# Mutating a minibinder against a FluMu N-terminal domain-containing protein

The target was the Mu-like prophage FluMu N-terminal domain-containing protein from Morganellaceae.

Target sequence: MPILITAKVADFRRCGIAHSDNTTSYPDDRFTAAQLAELQADPMLVVSVVNEADVQSPGADSQTQVAGLTEEVSRLTTELDTVIAERDALKKDLAALKKGAKPAKEEP

Starting binder: SDLMRSDAQLISAARETISDLKNILKHEKLSKRKARLIRREIRILEDVVDDLKAHPERRDRALRVIRGSFARSSRIIQ

Predicted structure:
């Protein structure tokens, strides 16, 4: 669960860190539970605990991480669309059977 | 999340197909062999729906199983 911290003023020091007024992402093991509680309680800090499924490691690789998540979502979307198209094709075959276009008979 | 919505759509597609196959068994005259094969596909689809609901991390397997079942079902009824 990455932790996003944004200070209301530049270089606001808390827990030994000069927090930026730009949002910075930290891994969930960067802070002890006591430190996290102090950060979350501070009125000068906006602290968000982000669901790990939605956010990757912070840093200069943000564009690469977004690209990776975008590719995974795109792949799953394509596979879902394929399943839906295959179901629709099957529904057409079942409808043809129901109309008697392909009479049921034993195939050896 | 989008993955949860995706799973719901996948489950819905499988469940609709299960209903259609059961309806064909009930209302259409099929050979004994075709009826047996369609019942097998229904069981496969029912099992994979339950597996995906219990284990969302197995989504890729569920996709492969469902796609295979749809293709086999189409061939069976042709």
């Amino acid at each position: 669960m990455p932790i996003l911290i944004t200070a209301k003023v530049a270089d606001f020091r808390r827990c030994g860190i000069a927090h930026s007024d730009n949002t910075t992402s930290y891994p969930d093991d960067r802070f002890t539970a006591a430190q996290l509680a102090e950060l979350q309680a501070d009125p000068m800090l906006v602290v968000s605990v982000v669901n790990e499924a939605d956010v990757q490691s912070p840093g200069a690789d943000s564009q690469t991480q977004v690209a990776g998540l975008t590719e995974e979502v795109s792949r799953l979307t394509t596979e879902l669309d394929t399943v839906i198209a295959e179901r629709d094709a099957l529904k057409k075959d079942l409808a043809a059977l129901k109309k008697g276009a392909k009479p049921a008979k034993e195939e050896p | 999340s989008d993955l949860m919505r995706s799973d719901a759509q996948l489950i819905s597609a499988a469940r609709e197909t299960i209903s259609d196959l059961k309806n064909i068994l009930k209302h259409e005259k099929l050979s004994k062999r075709k009826a047996r094969l369609i019942r097998r596909e229904i069981r496969i689809l029912e099992d994979v729906v339950d597996d995906l609901k219990a284990h969302p991390e197995r989504r890729d397997r569920a996709l492969r199983v469902i796609r295979g079942s749809f293709a086999r079902s189409s061939r069976i009824i042709q």

All structures and binding outcomes here were predicted computationally rather than measured.

## I24K+K29M

The first candidate changed I24 in the binder's first helix and K29 in a loop. Neither had assignable contacts, because the starting binder, the initial working design, could not be placed reliably on the target. Computationally, the candidate bound less favorably and was dropped. Its placement was also uncertain, so contacts could not explain why.

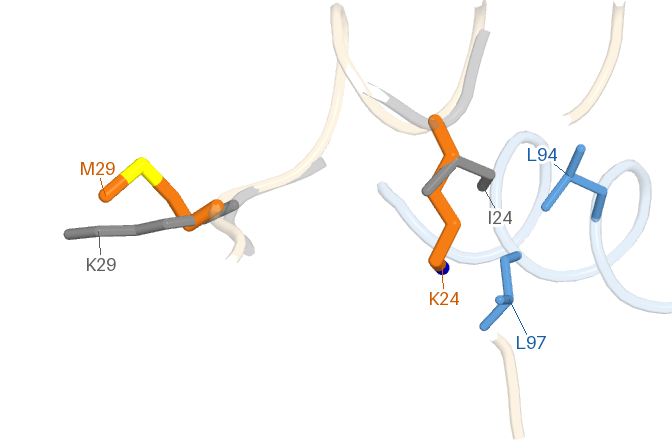
I24K+K29M near target L94 and L97, with old side chains gray, new ones orange and target residues blue. These views use one predicted model apiece and draw its polar contacts as dashes; the text counts only contacts that most of the models share.

## L10V+I77E

Binder L10 in helix 1 and I77 in helix 3 likewise had no known partners. This variant's predicted engagement faded. It remained poorly placed, though shrinking one hydrophobic side chain and charging another may have removed useful nonpolar surface.

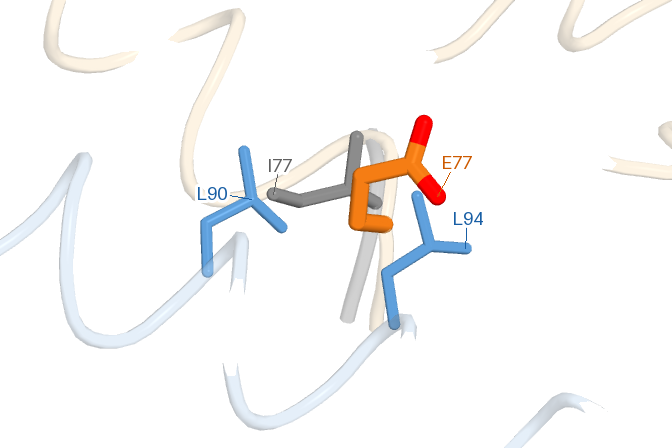
I77E near target L90 and L94.

## K34D

This mutation reversed a charge in binder helix 2, where K34 had no defined contacts. It produced essentially unaltered predicted binding, and the docking stayed unresolved.

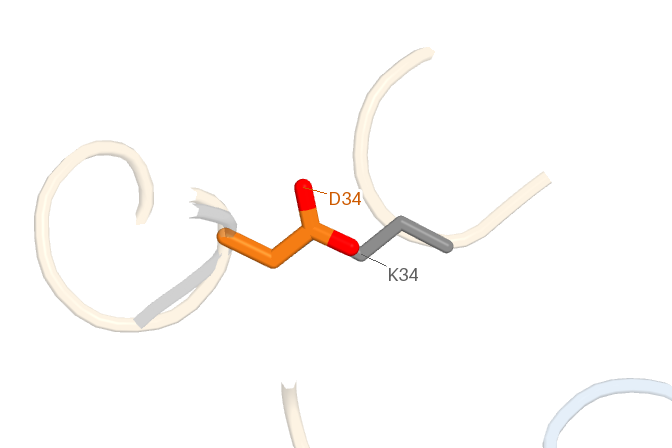
K34D, with no target residue close enough to draw.

## L3I+K29E

Binder L3 in helix 1 and K29 in the loop had no established partners. Computationally, the candidate bound comparably to the working design. Reshaping one side chain and reversing the other's charge left the placement uncertain.

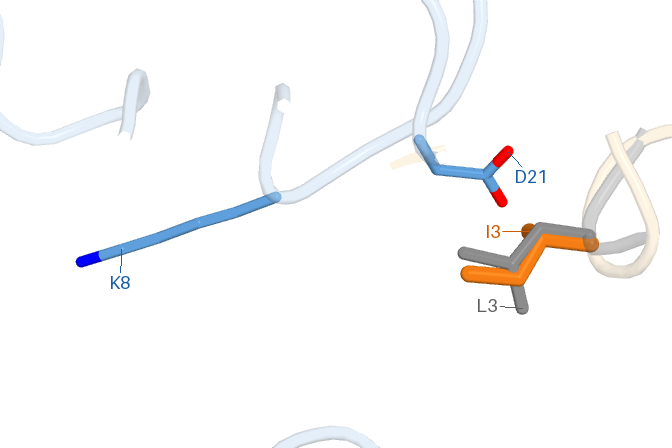
L3I near target K8 and D21.

## E16Q+Q78N

These mutations neutralized binder E16 in helix 1 and shortened the terminal Q78, both without reliable contacts. Predicted engagement remained steady, and no clear binding geometry emerged.

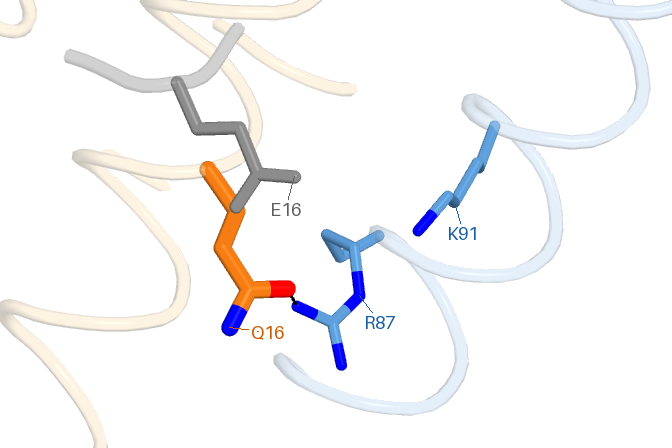
E16Q near target R87 and K91.

## S31H

Binder loop residue S31, its contacts unknown, became a bulkier histidine. What this produced was much the same modelled binding. H31 made no consistent target contact, which may explain the indifference.

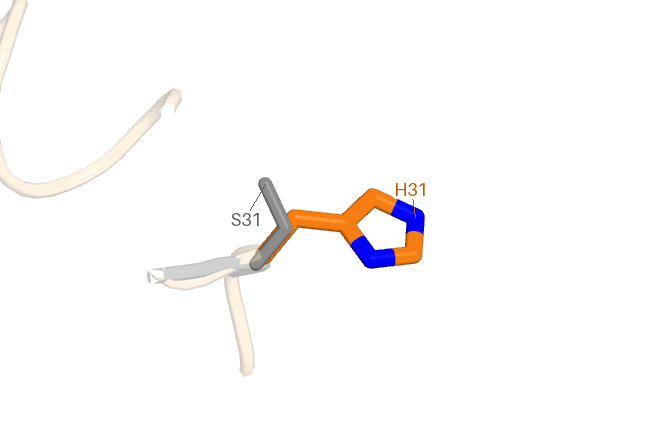
S31H, with no target residue within drawing range.

## L63I

Binder L63 in helix 3, also without defined partners, became its isomer isoleucine. Computationally, this candidate bound more favorably and became the working design.

The binder could now be placed, with I63 resting against target E79. Isoleucine branches closer to the backbone than leucine, and that shape may have fitted better against the nonpolar stem of the glutamate. Without a reliable earlier structure, this explanation was tentative.

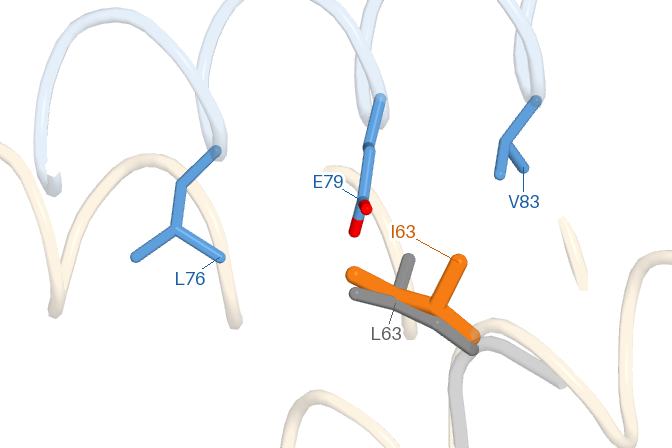
L63I near target L76, E79 and V83.

## I24L

In helix 1, binder I24 lay against target L94, L97 and K98. The leucine variant's predicted engagement held steady, and isoleucine stayed. L24 touched only target L94, suggesting that the other contacts were dispensable.

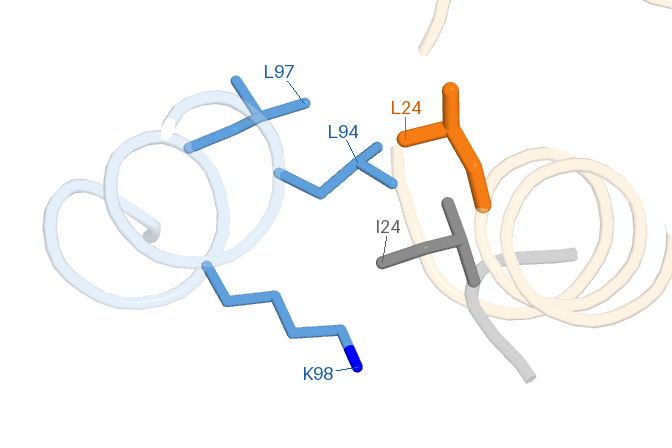
I24L near target L94, L97 and K98.

## S6I

Binder S6, early in helix 1, only grazed target L80. What S6I produced was far tighter predicted binding, and it joined L63I in the working design.

I6 nestled against target L76 and L80. Replacing a small polar side chain with a larger hydrophobic one probably shielded these leucines from water. Elsewhere, binder D2 gained contact with target V73, binder D20 lost target L94, and binder D60 approached the similarly charged target E72. The improved packing apparently outweighed any such costs.

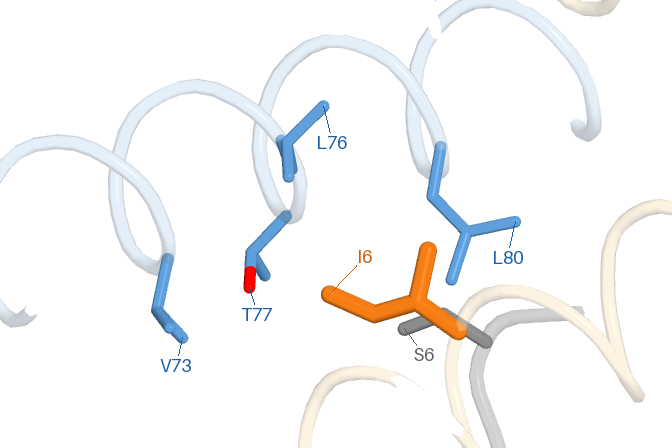
S6I near target V73, L76, T77 and L80.

## Q78N

The binder's terminal Q78 lightly brushed target D93. Computationally, the asparagine candidate bound comparably and was not kept. N78 hydrogen-bonded to target D93 and K102, while binder I77 lost its packing against that aspartate. Exposed hydrogen bonds compete with water, so these may have added little.

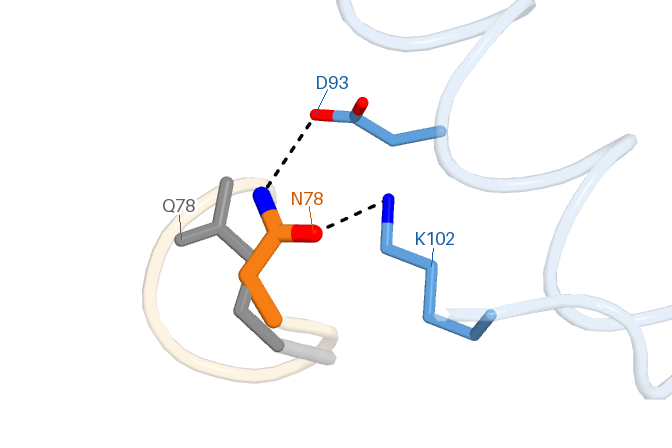
Q78N near target D93 and K102.

## I24A+L52F

Binder I24 contacted target L94, L97 and K98, whereas L52 in binder helix 2 had no persistent target partner. Predicted engagement remained level, leaving the working design unchanged.

A24 scarcely reached target L94, and binder F52 made no lasting contact. Binder E16, E28 and R67 gained contacts with target R87, L97 and E79, respectively, possibly offsetting the lost packing.

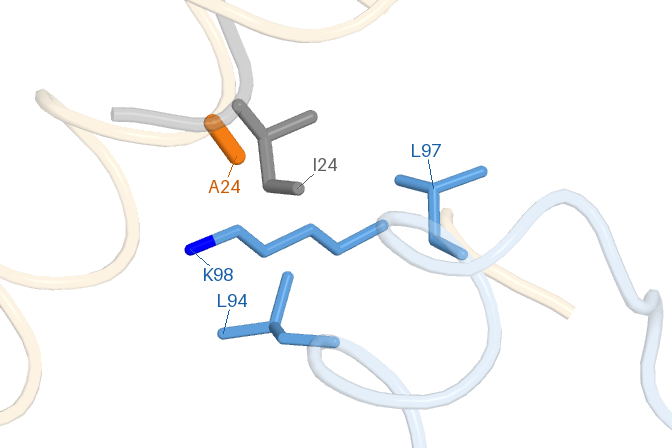
I24A near target L94, L97 and K98.

## S73I

In helix 3, binder S73 already sat against target L90. The mutation produced no real change in predicted binding and was set aside. I73 met the same leucine. Unlike S6I, this serine replacement reached no additional target residue, perhaps explaining why extra hydrophobicity did not help.

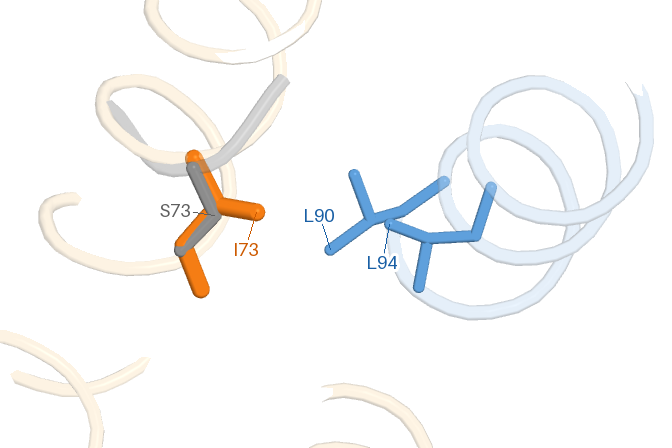
S73I near target L90 and L94.

## R59Y

Binder R59 in helix 3 leaned on target L76. Computationally, the tyrosine candidate bound less favorably than the working design.

Y59 retained that contact and binder L3 gained target V73, so packing alone did not explain the decline. Losing a positive charge may have mattered, since the neighboring binder D60 lay near the acidic target residues E72 and E79.

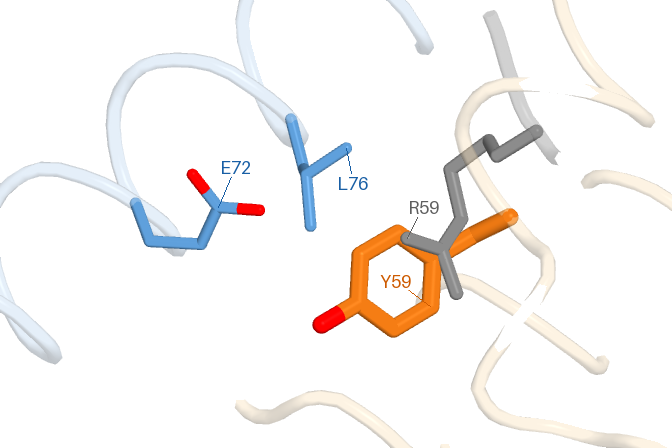
R59Y near target E72 and L76.

## D2P+S74R

Binder D2, at the start of helix 1, touched target V73, while S74 in binder helix 3 hydrogen-bonded to target D93. This variant's predicted engagement intensified, and both mutations entered the working design.

P2 kept the valine contact. R74 lay along target A89 and L90 and formed a salt bridge with target D93, using both arginine's long stem and its charged tip. Binder R67 also gained a salt bridge to target E79, while binder D60 no longer crowded that like charge. R74 offered a plausible explanation, but proline often suits a helix's first turn, and neither mutation was tested alone.

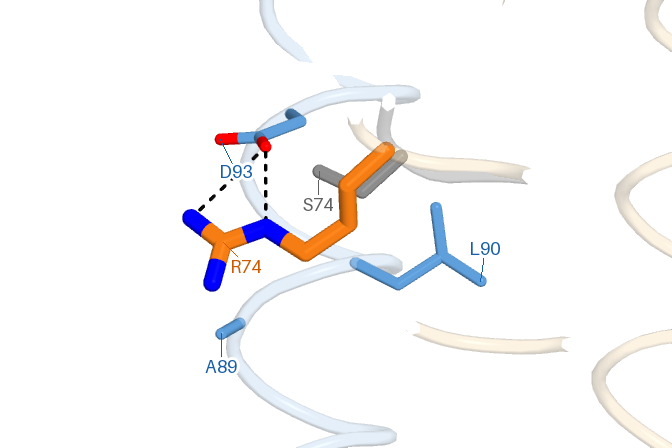
S74R near target A89, L90 and D93.

## I6L+R74M

Binder I6 covered target L76 and L80, and binder R74 engaged target A89, L90 and D93. What this pair produced was weaker predicted binding.

L6 and M74 kept the same packing partners, but neutral methionine could not form the salt bridge to target D93. That suggested a role for the charge, although the altered shape at position 6 could also have contributed.

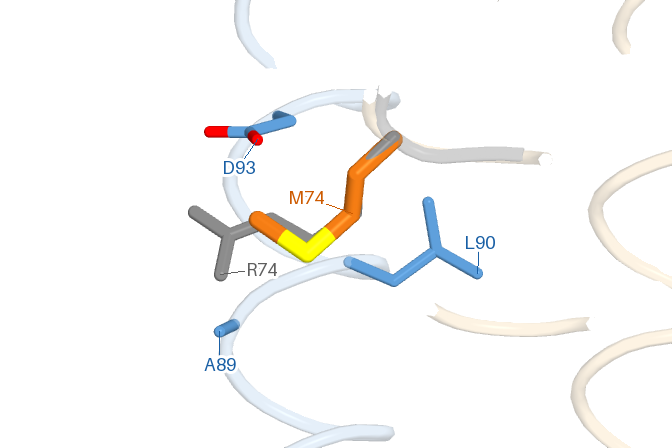
R74M near target A89, L90 and D93.

## D20E+R59W

Binder D20 in helix 1 skimmed target K91 and L94, and binder R59 rested on target L76. Computationally, this candidate bound far less favorably than the working design.

Both new side chains kept those partners, but other contacts shifted. Binder P2 lost target V73, binder R67 lost its salt bridge to target E79, and binder D60 lay near target E79 instead of E72. As with R59Y, an aromatic ring may have been a poor substitute for arginine beside an acidic surface, though D20E's share could not be separated.

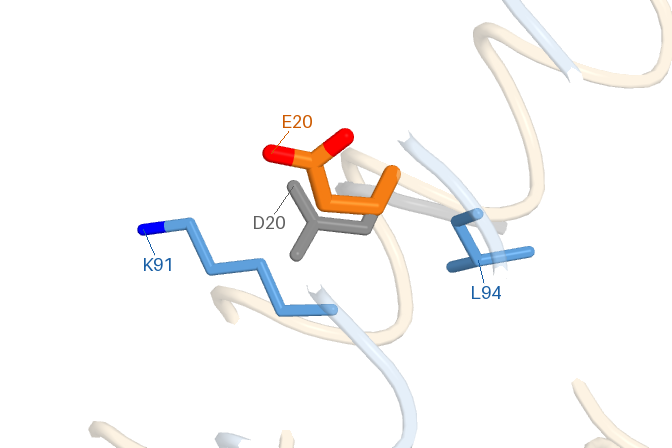
D20E near target K91 and L94.

## T17L+I24A

In helix 1, binder T17 made glancing contact with target R87 and L90, while binder I24 met target L94, L97 and K98. The variant's predicted engagement faded.

L17 settled against target L90, but binder A24 hardly reached target L94, and binder L21 lost that leucine. New contacts from binder E16, D20 and E28 apparently did not compensate. Because I24A had been tolerated alongside L52F, the likelier cause was T17L or the combination.

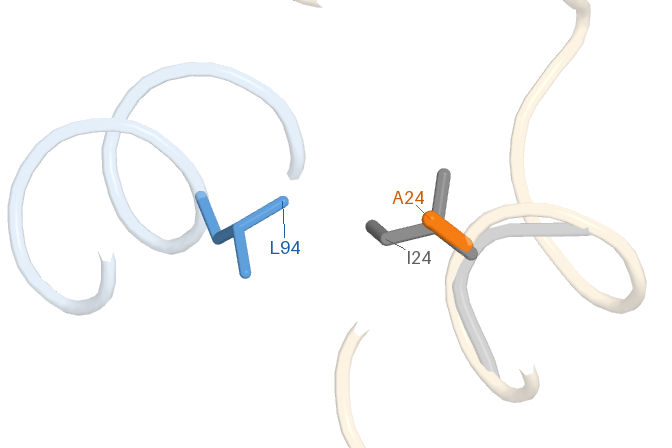
I24A near target L94.

## D2P+S6I+L63I+S74R

The best design carried these four mutations and was predicted to bind far better than the start, with a confidently modelled interface.

Final binder: SPLMRIDAQLISAARETISDLKNILKHEKLSKRKARLIRREIRILEDVVDDLKAHPERRDRAIRVIRGSFARSRRIIQ

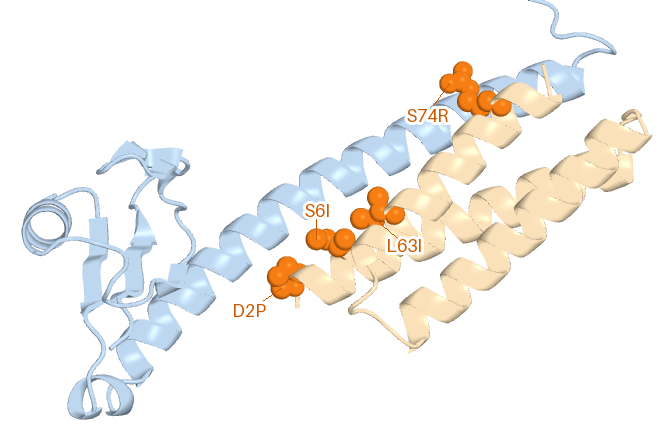
The final complex, with the target pale blue, the binder pale orange and the side chains of D2P+S6I+L63I+S74R as orange spheres.

## What the target wanted from a binder

The predictions favored laying binder helices 1 and 3 along the target's helical stretch from E72 to K98, with hydrophobic side chains covering its nonpolar stripe. The clearest evidence supported isoleucine at binder position 6, against target L76 and L80, and at binder position 63, against target E79. Binder L10 covered target V83, binder F70 covered target L90, and binder L21, I24 and I77 gathered around target L94. Binder P2 met target V73 at the other end.

Beside that stripe, the predictions favored complementary charges: binder R74 with target D93, binder R67 with target E79 and E86, and binder D60 with target R75. Binder E16 likewise paired with target R87 and K91.

They argued against replacing binder R59 with an aromatic residue. Less certainly, because the mutations came in pairs, they disfavored removing the charge at binder position 74, adding charge at 24 or 77, and enlarging 17. Extra bulk at 73 and terminal hydrogen bonds brought no predicted gain.